# Nanobody design against ketosteroid isomerase

Target, ketosteroid isomerase from Actinomycetes: MTTPLQTLSSYNDALAAGDMDAFVALLAPEIVWHQPGSHPLSGDHTGPGAVLDLLGGFMTASAGTFQVRPTDAPRVNGDLVALPVEFSGAREGRADLAMAGTDLFRISGGLIREVWLFSADQDVENAFWA

Starting nanobody: QVQLVESGGGLVQAGGSLKVSCAASGRTFSNYDFAWFRQAPGKEREFVSGITFRGRTFYADSVKGRFTISRDNTKNTVSLQMDSLKPEDTAVYYCAALELVVTRSPGFSAKYYWGQGTQVTVSS

Folding the sequences together gives this model.
Amino acid sequence: MTTPLQTLSSYNDALAAGDMDAFVALLAPEIVWHQPGSHPLSGDHTGPGAVLDLLGGFMTASAGTFQVRPTDAPRVNGDLVALPVEFSGAREGRADLAMAGTDLFRISGGLIREVWLFSADQDVENAFWA
Amino acid sequence: QVQLVESGGGLVQAGGSLKVSCAASGRTFSNYDFAWFRQAPGKEREFVSGITFRGRTFYADSVKGRFTISRDNTKNTVSLQMDSLKPEDTAVYYCAALELVVTRSPGFSAKYYWGQGTQVTVSS
Repeated sequence: MTTPLQTLSSYNDALAAGDMDAFVALLAPEIVWHQPGSHPLSGDHTGPGAVLDLLGGFMTASAGTFQVRPTDAPRVNGDLVALPVEFSGAREGRADLAMAGTDLFRISGGLIREVWLFSADQDVENAFWA
Repeated sequence: QVQLVESGGGLVQAGGSLKVSCAASGRTFSNYDFAWFRQAPGKEREFVSGITFRGRTFYADSVKGRFTISRDNTKNTVSLQMDSLKPEDTAVYYCAALELVVTRSPGFSAKYYWGQGTQVTVSS
């Protein structure tokens, strides 16, 4: 039985290898990605295609500058994995985004099934993506 | 690999309208996000508008409400309808295809494929 940490390790391996197919294979068909806030990219994104479209949306809107990186080790509670992150990006005519956050993953059966993102300052993030 | 050819540029009076188009050739048009960028003489290339493979759209603040991006997956074209044109919109307009790629750090990145550009000139 693949543990949540082993699944997260596979996620990191797919990133390291530049393997988009391996990355997509880690997403449950029924995955729900909960993007916080009240901006055009906020809300629930269901299924791997919607998740990829969301990620592409961040990249498109930021002209390729959007980045997310872990800032500390993941913390595990059963099927839940909390990952501290920093995310950043630039859009013309707006203050640059550089913000701490937390990504909460629900991982079971070797698949990422649900994700909640938490942002340190939701009002700033809402204004950046508007 | 995708190849992009822009068309539809030209001279137009301020307040007028113009539509530029981008024809994409290559296998997987429907898998790309697309964007329009522009570059005026002596200035950096700047983002104008973008559209994701599922049709989600984005606009620079300077063109929001005046420009409309669209895509036609059956014709493999991306279009930018430009209304209420101003002299400040004068630039070479470039079509770009964006491929989302996975990288070690920070995990995702964008790979751009560029067209050759089409000139838009707005006279007063």

The site centred on the target helix spanning Gly49 to Ala61. The binder's CDR2 gathered around target Asp53, while CDR3 covered a hydrophobic patch formed by target Leu15, Met20, Phe23, Leu55 and Met59.

The structures and binding effects described here were all computed, and none was measured. Numbering is sequential along each chain. Each design was built on and compared with the best so far, called the reference.

## 1. Gly50Gln/Val102Met

Gly50Gln/Val102Met ranked far lower than the starting nanobody. Gly50 had lain at the edge of target Thr60, and Val102 against target Leu15, Gly18 and Met20. The mutant could not be placed reliably on the target, so its contacts offered no explanation.

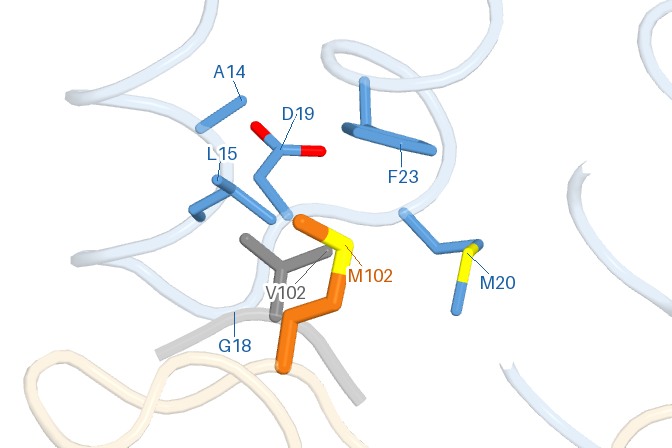
Val102Met near target Leu15, Gly18 and Met20, with the old side chain gray, the new one orange and target residues blue. Dashes in these pictures mark polar contacts in a single prediction; the text goes by what most predictions agree on, which may be fewer bonds.

## 2. Phe53Arg/Arg54Gly

The predicted effect of Phe53Arg/Arg54Gly was neutral, and the reference stayed. Packing against target Gly49, Ala50, Leu52 and Asp53 faded, but Gly54 kept the backbone hydrogen bond to target Asp53. That bond may have mattered more than either original side chain.

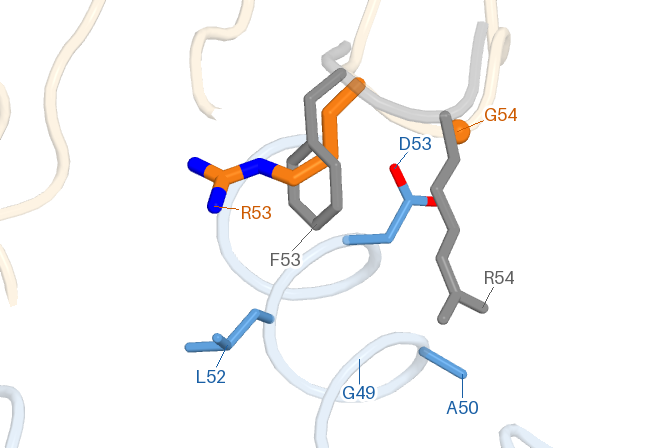
Phe53Arg and Arg54Gly beside target Gly49, Ala50, Leu52 and Asp53.

## 3. Leu100Phe/Phe108Ala

Leu100Phe/Phe108Ala was a poorer predicted binder. Phe100 reached target Leu52 and Gly56 but left Met59, while Ala108 lost the ring's contacts with target Phe23 and Leu55. Uncovering the hydrophobic patch was a plausible cost, though neither mutation was tested alone.

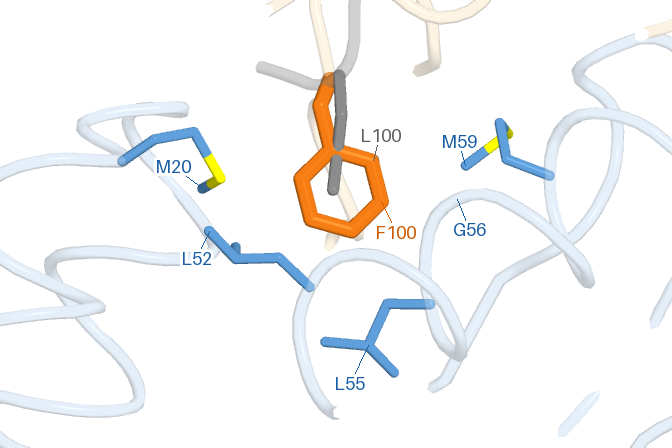
Leu100Phe among target Met20, Leu52, Leu55, Gly56 and Met59.

## 4. Val102Leu/Tyr112Phe

Val102Leu/Tyr112Phe ranked higher and became the reference. Leucine kept valine's contacts and extended to target Ala14 and Asp19. Phe112 gave up a hydrogen bond to the target Gly64 backbone but rested against target Ala63 and Gly64. Fuller nonpolar packing probably outweighed the lost bond.

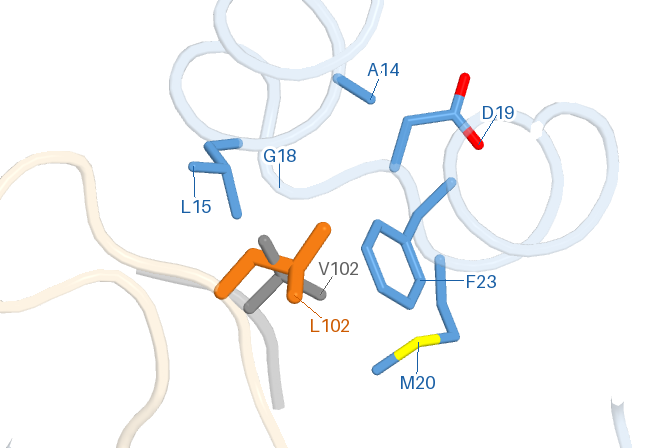
Val102Leu with target Ala14, Leu15, Gly18, Asp19 and Met20.

## 5. Phe58Leu/Arg104Ser

Phe58Leu/Arg104Ser was predicted to diminish binding. Leu58 still met target Leu41, Gly57, Thr60 and Ala61, and position 104 remained peripheral, although binder Phe47 lost touch with target Ala63. These contacts explained little; perhaps leucine covered the surface less closely than a flat ring.

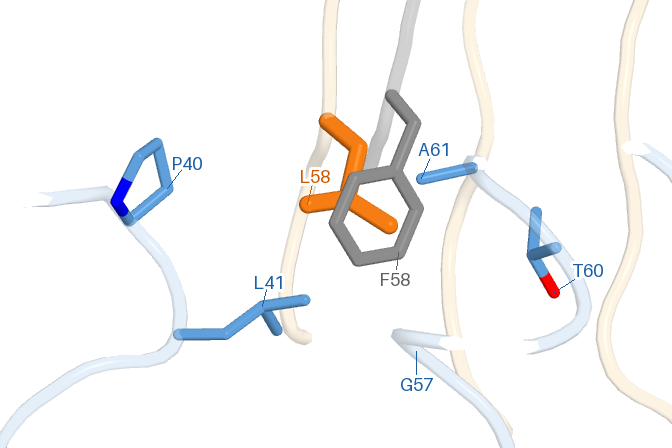
Phe58Leu against target Leu41, Gly57, Thr60 and Ala61.

## 6. Thr52Arg/Gly107Pro

The predicted effect of Thr52Arg/Gly107Pro was strongly negative. Arg52 replaced threonine's hydrogen bond to target Asp53 with a salt bridge and a bond to its backbone, and Pro107 met target Leu15 and Val68. However, binder Phe53 and Arg54 lost contacts, including the latter's backbone bond to target Asp53. Arginine's bulk may have displaced CDR2, or proline may have strained CDR3.

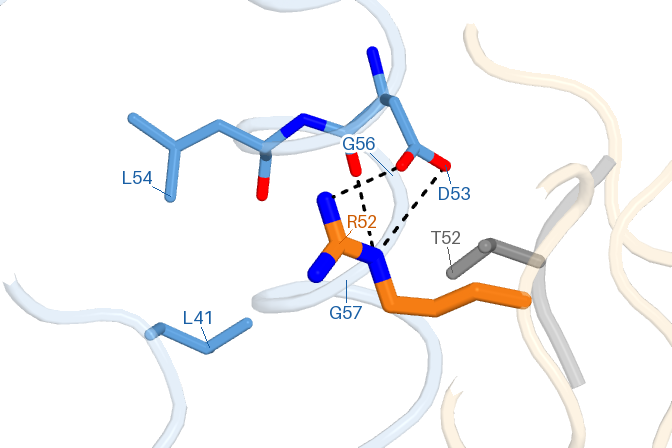
Thr52Arg near target Leu41, Asp53 and Gly57.

## 7. Phe53Arg/Arg104Pro

Phe53Arg/Arg104Pro gave a better predicted binder and was carried forward. The contacts did not show why: Arg53 surrendered packing against target Leu52 and Asp53, and Pro104, like arginine before it, only grazed target Leu15 and Ala16. Positive charge near the target's aspartate could have helped, as could a change in CDR3's preferred shape.

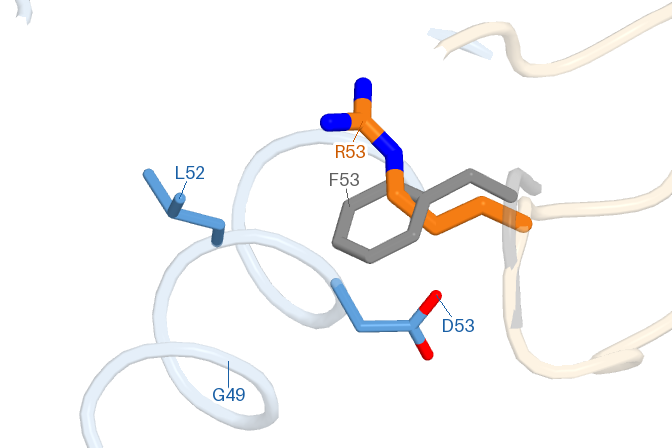
Phe53Arg beside target Gly49, Leu52 and Asp53.

## 8. Leu98Val/Val101Arg

Leu98Val/Val101Arg was predicted to boost binding and became the new reference. Both positions made only marginal contact before and after. Elsewhere, binder Asp33 regained a hydrogen bond to target Thr60, and the Arg53 backbone bonded to target Asp53, though some packing was lost. The benefit may therefore have been indirect.

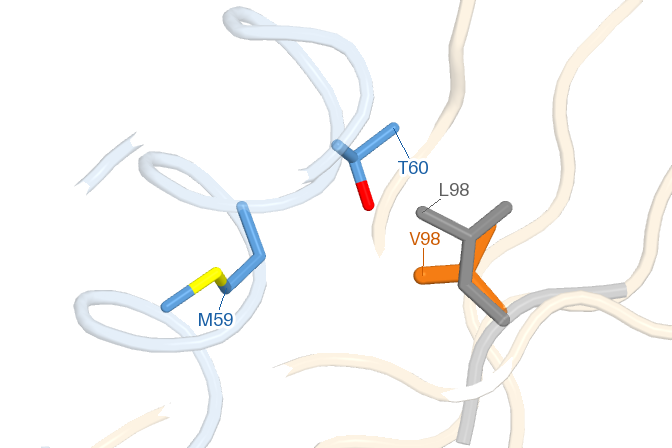
Leu98Val near target Met59 and Thr60.

## 9. Asp33Asn/Phe58Val

Asp33Asn/Phe58Val ranked lower. Asn33 removed a negative charge near target Asp53 and bonded to the target Gly56 backbone, but lost the bond to Thr60. Val58 no longer reached target Leu41 or Gly57. Either loss could have outweighed a new salt bridge between binder Arg53 and target Asp53.

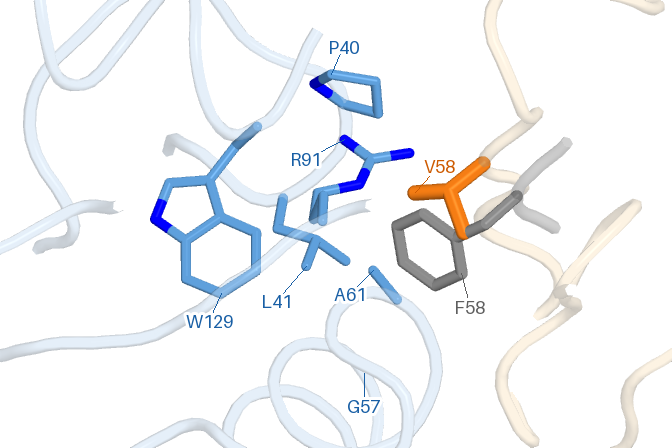
Phe58Val with target Pro40, Leu41, Gly57 and Ala61.

## 10. Phe58Gln/Val98Leu

Phe58Gln/Val98Leu was a far poorer predicted binder. Gln58 hydrogen-bonded to target Thr60 but abandoned target Pro40, Leu41 and Gly57, a surface probably better suited to a nonpolar ring. The restored Leu98 pressed against target Thr60, and the hydrogen bonds gained in design 8 disappeared, so both mutations may have contributed.

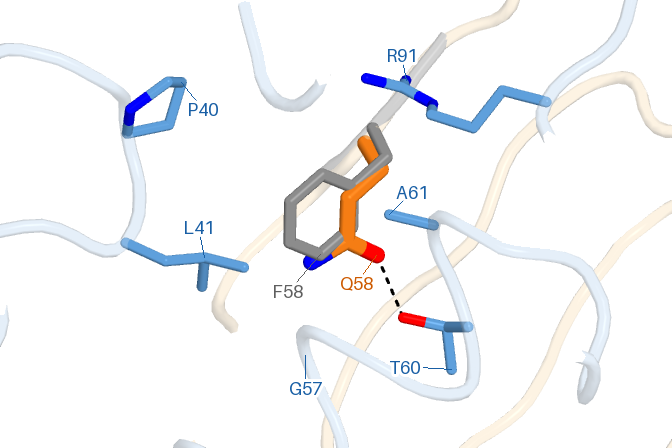
Phe58Gln among target Pro40, Leu41, Gly57, Thr60 and Ala61.

## 11. Leu102Tyr/Phe112Ser

Leu102Tyr/Phe112Ser was predicted to diminish binding sharply. Leucine had nestled among target Leu15, Met20 and Phe23, whereas tyrosine lay against target Ala16 and Ala17, suggesting it was too large for that space. Ser112 traded ring packing for a hydrogen bond to the target Ala63 backbone.

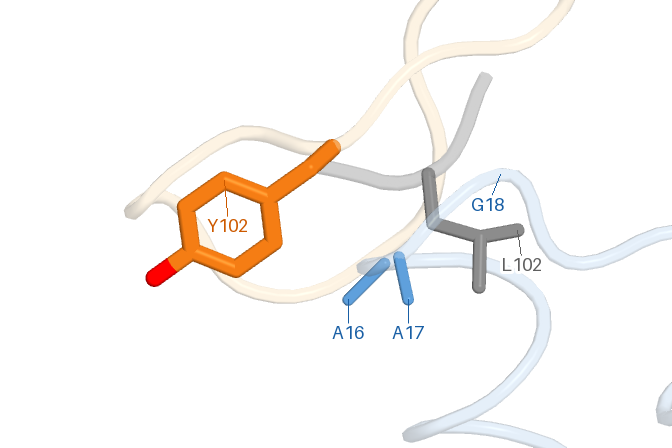
Leu102Tyr near target Ala16, Ala17 and Gly18, with the old binder overlaid on the new pose.

## 12. Thr103Asn/Pro106Phe

Thr103Asn/Pro106Phe ranked about level with the reference and was not kept. Position 103 still only brushed target Leu15, and Phe106 leaned on target Gln67 as proline had. The larger ring apparently found nothing more to bury.

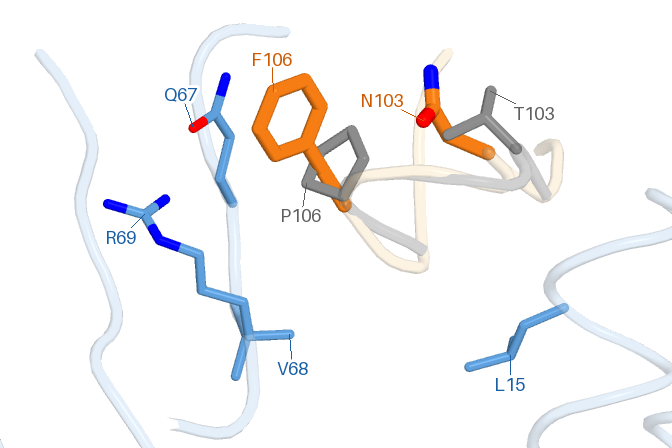
Thr103Asn and Pro106Phe with target Leu15, Gln67, Val68 and Arg69.

## 13. Asn31Thr/Asp33Asn

For Asn31Thr/Asp33Asn, the predicted effect was negative. Position 31 had no lasting target contact in either form. Asn33 bonded to target Thr60 and the Gly56 backbone but lost aspartate's close packing there. As in design 9, removing an apparent charge repulsion brought no net gain, although Asp33Asn was never isolated.

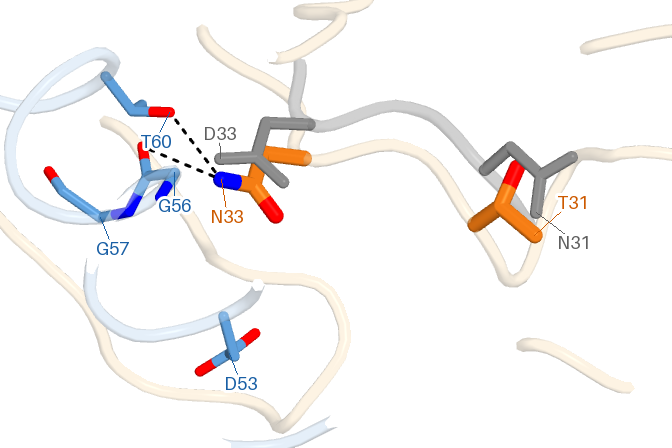
Asn31Thr and Asp33Asn with target Asp53, Gly56 and Thr60.

## 14. Arg53Asn/Arg101Pro

With Arg53Asn/Arg101Pro, the design ranked lower. Asn53 touched target Asp53 without the earlier backbone bond, and binder Thr52 lost its bond to the same residue. Pro101 remained peripheral. Weaker bonding around the aspartate, or less positive charge facing an acidic target, could have been responsible.

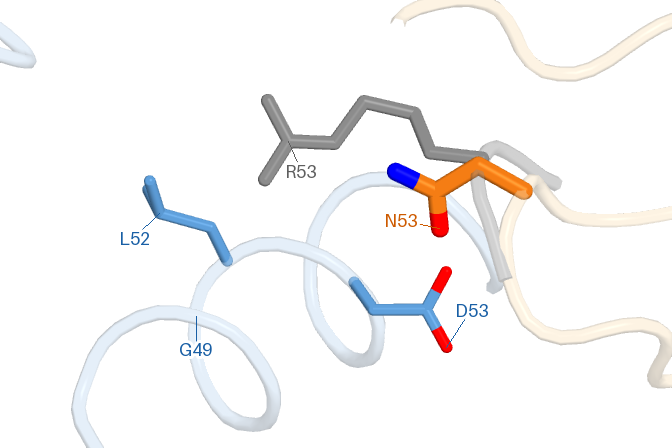
Arg53Asn beside target Gly49, Leu52 and Asp53.

## 15. Phe34Leu/Phe112Ile

Phe34Leu/Phe112Ile made a poorer predicted binder. Ile112 held on to target Ala63 but lost Gly64, whose exposed backbone may suit a flat ring better. Position 34 lost only a faint contact with target Thr60, so any effect there may have arisen within the nanobody's fold.

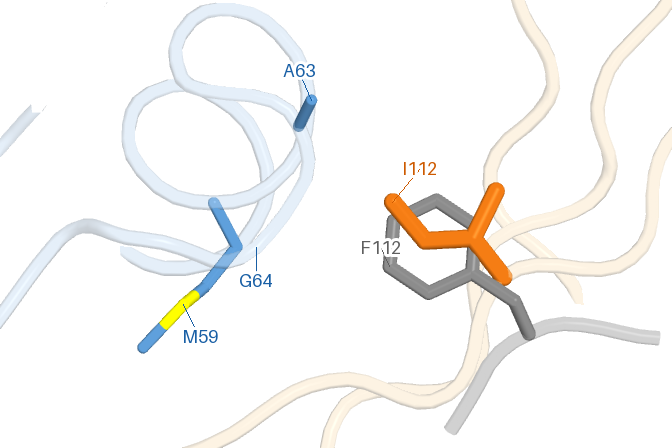
Phe112Ile near target Met59, Ala63 and Gly64.

## 16. Arg54Lys/Pro104Ala

Arg54Lys/Pro104Ala left predicted binding essentially unchanged, and the reference stood. Lys54 reproduced arginine's packing and its backbone bond to target Asp53, while Ala104 met target Ala16 as proline had. Proline's rigidity thus seemed unnecessary here.

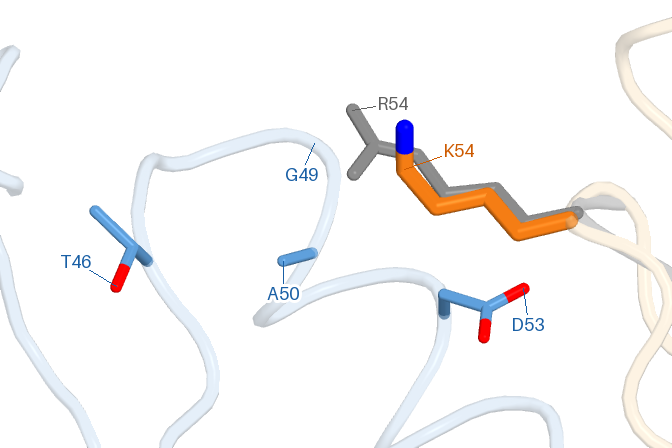
Arg54Lys with target Thr46, Gly49, Ala50 and Asp53.

## The best design and what the target favored

Design 8 was the best overall and ranked far higher than the start, with a confidently modelled interface. It carried Phe53Arg/Leu98Val/Val101Arg/Val102Leu/Arg104Pro/Tyr112Phe.

Final nanobody: QVQLVESGGGLVQAGGSLKVSCAASGRTFSNYDFAWFRQAPGKEREFVSGITRRGRTFYADSVKGRFTISRDNTKNTVSLQMDSLKPEDTAVYYCAAVELRLTPSPGFSAKFYWGQGTQVTVSS

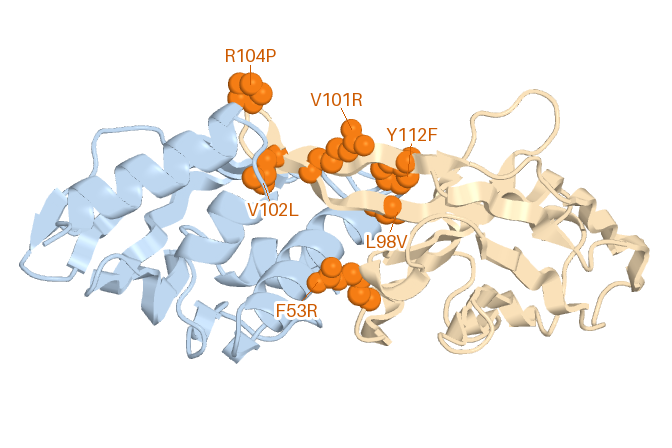
The final complex, with the target pale blue, the binder pale orange and side chains that differ from the start as orange spheres.

The predictions favored well-fitted nonpolar side chains in three places: binder Leu100, Leu102 and Phe108 over target Leu15, Met20, Phe23 and Leu55; binder Phe58 against target Pro40, Leu41, Gly57 and Ala61; and binder Phe112 on target Ala63 and Gly64.

They also favored a polar network around target Asp53, supplied by the binder's small Thr52, the backbone at 53 and 54, and a salt bridge from Arg56. Nearby, binder Asp33 bonded to target Thr60. Arg53, Val98 and Arg101 accompanied gains despite little side-chain contact, while binder positions 54, 103, 104 and 106 tolerated some substitution.

Because mutations came in pairs, individual preferences remained inferences. On that basis, the predictions argued against replacing the binder's rings at 58, 108 and 112 with smaller or polar side chains, putting bulky residues at 50, 52 or 102, neutralizing Asp33, or trading hydrophobic packing for an extra hydrogen bond.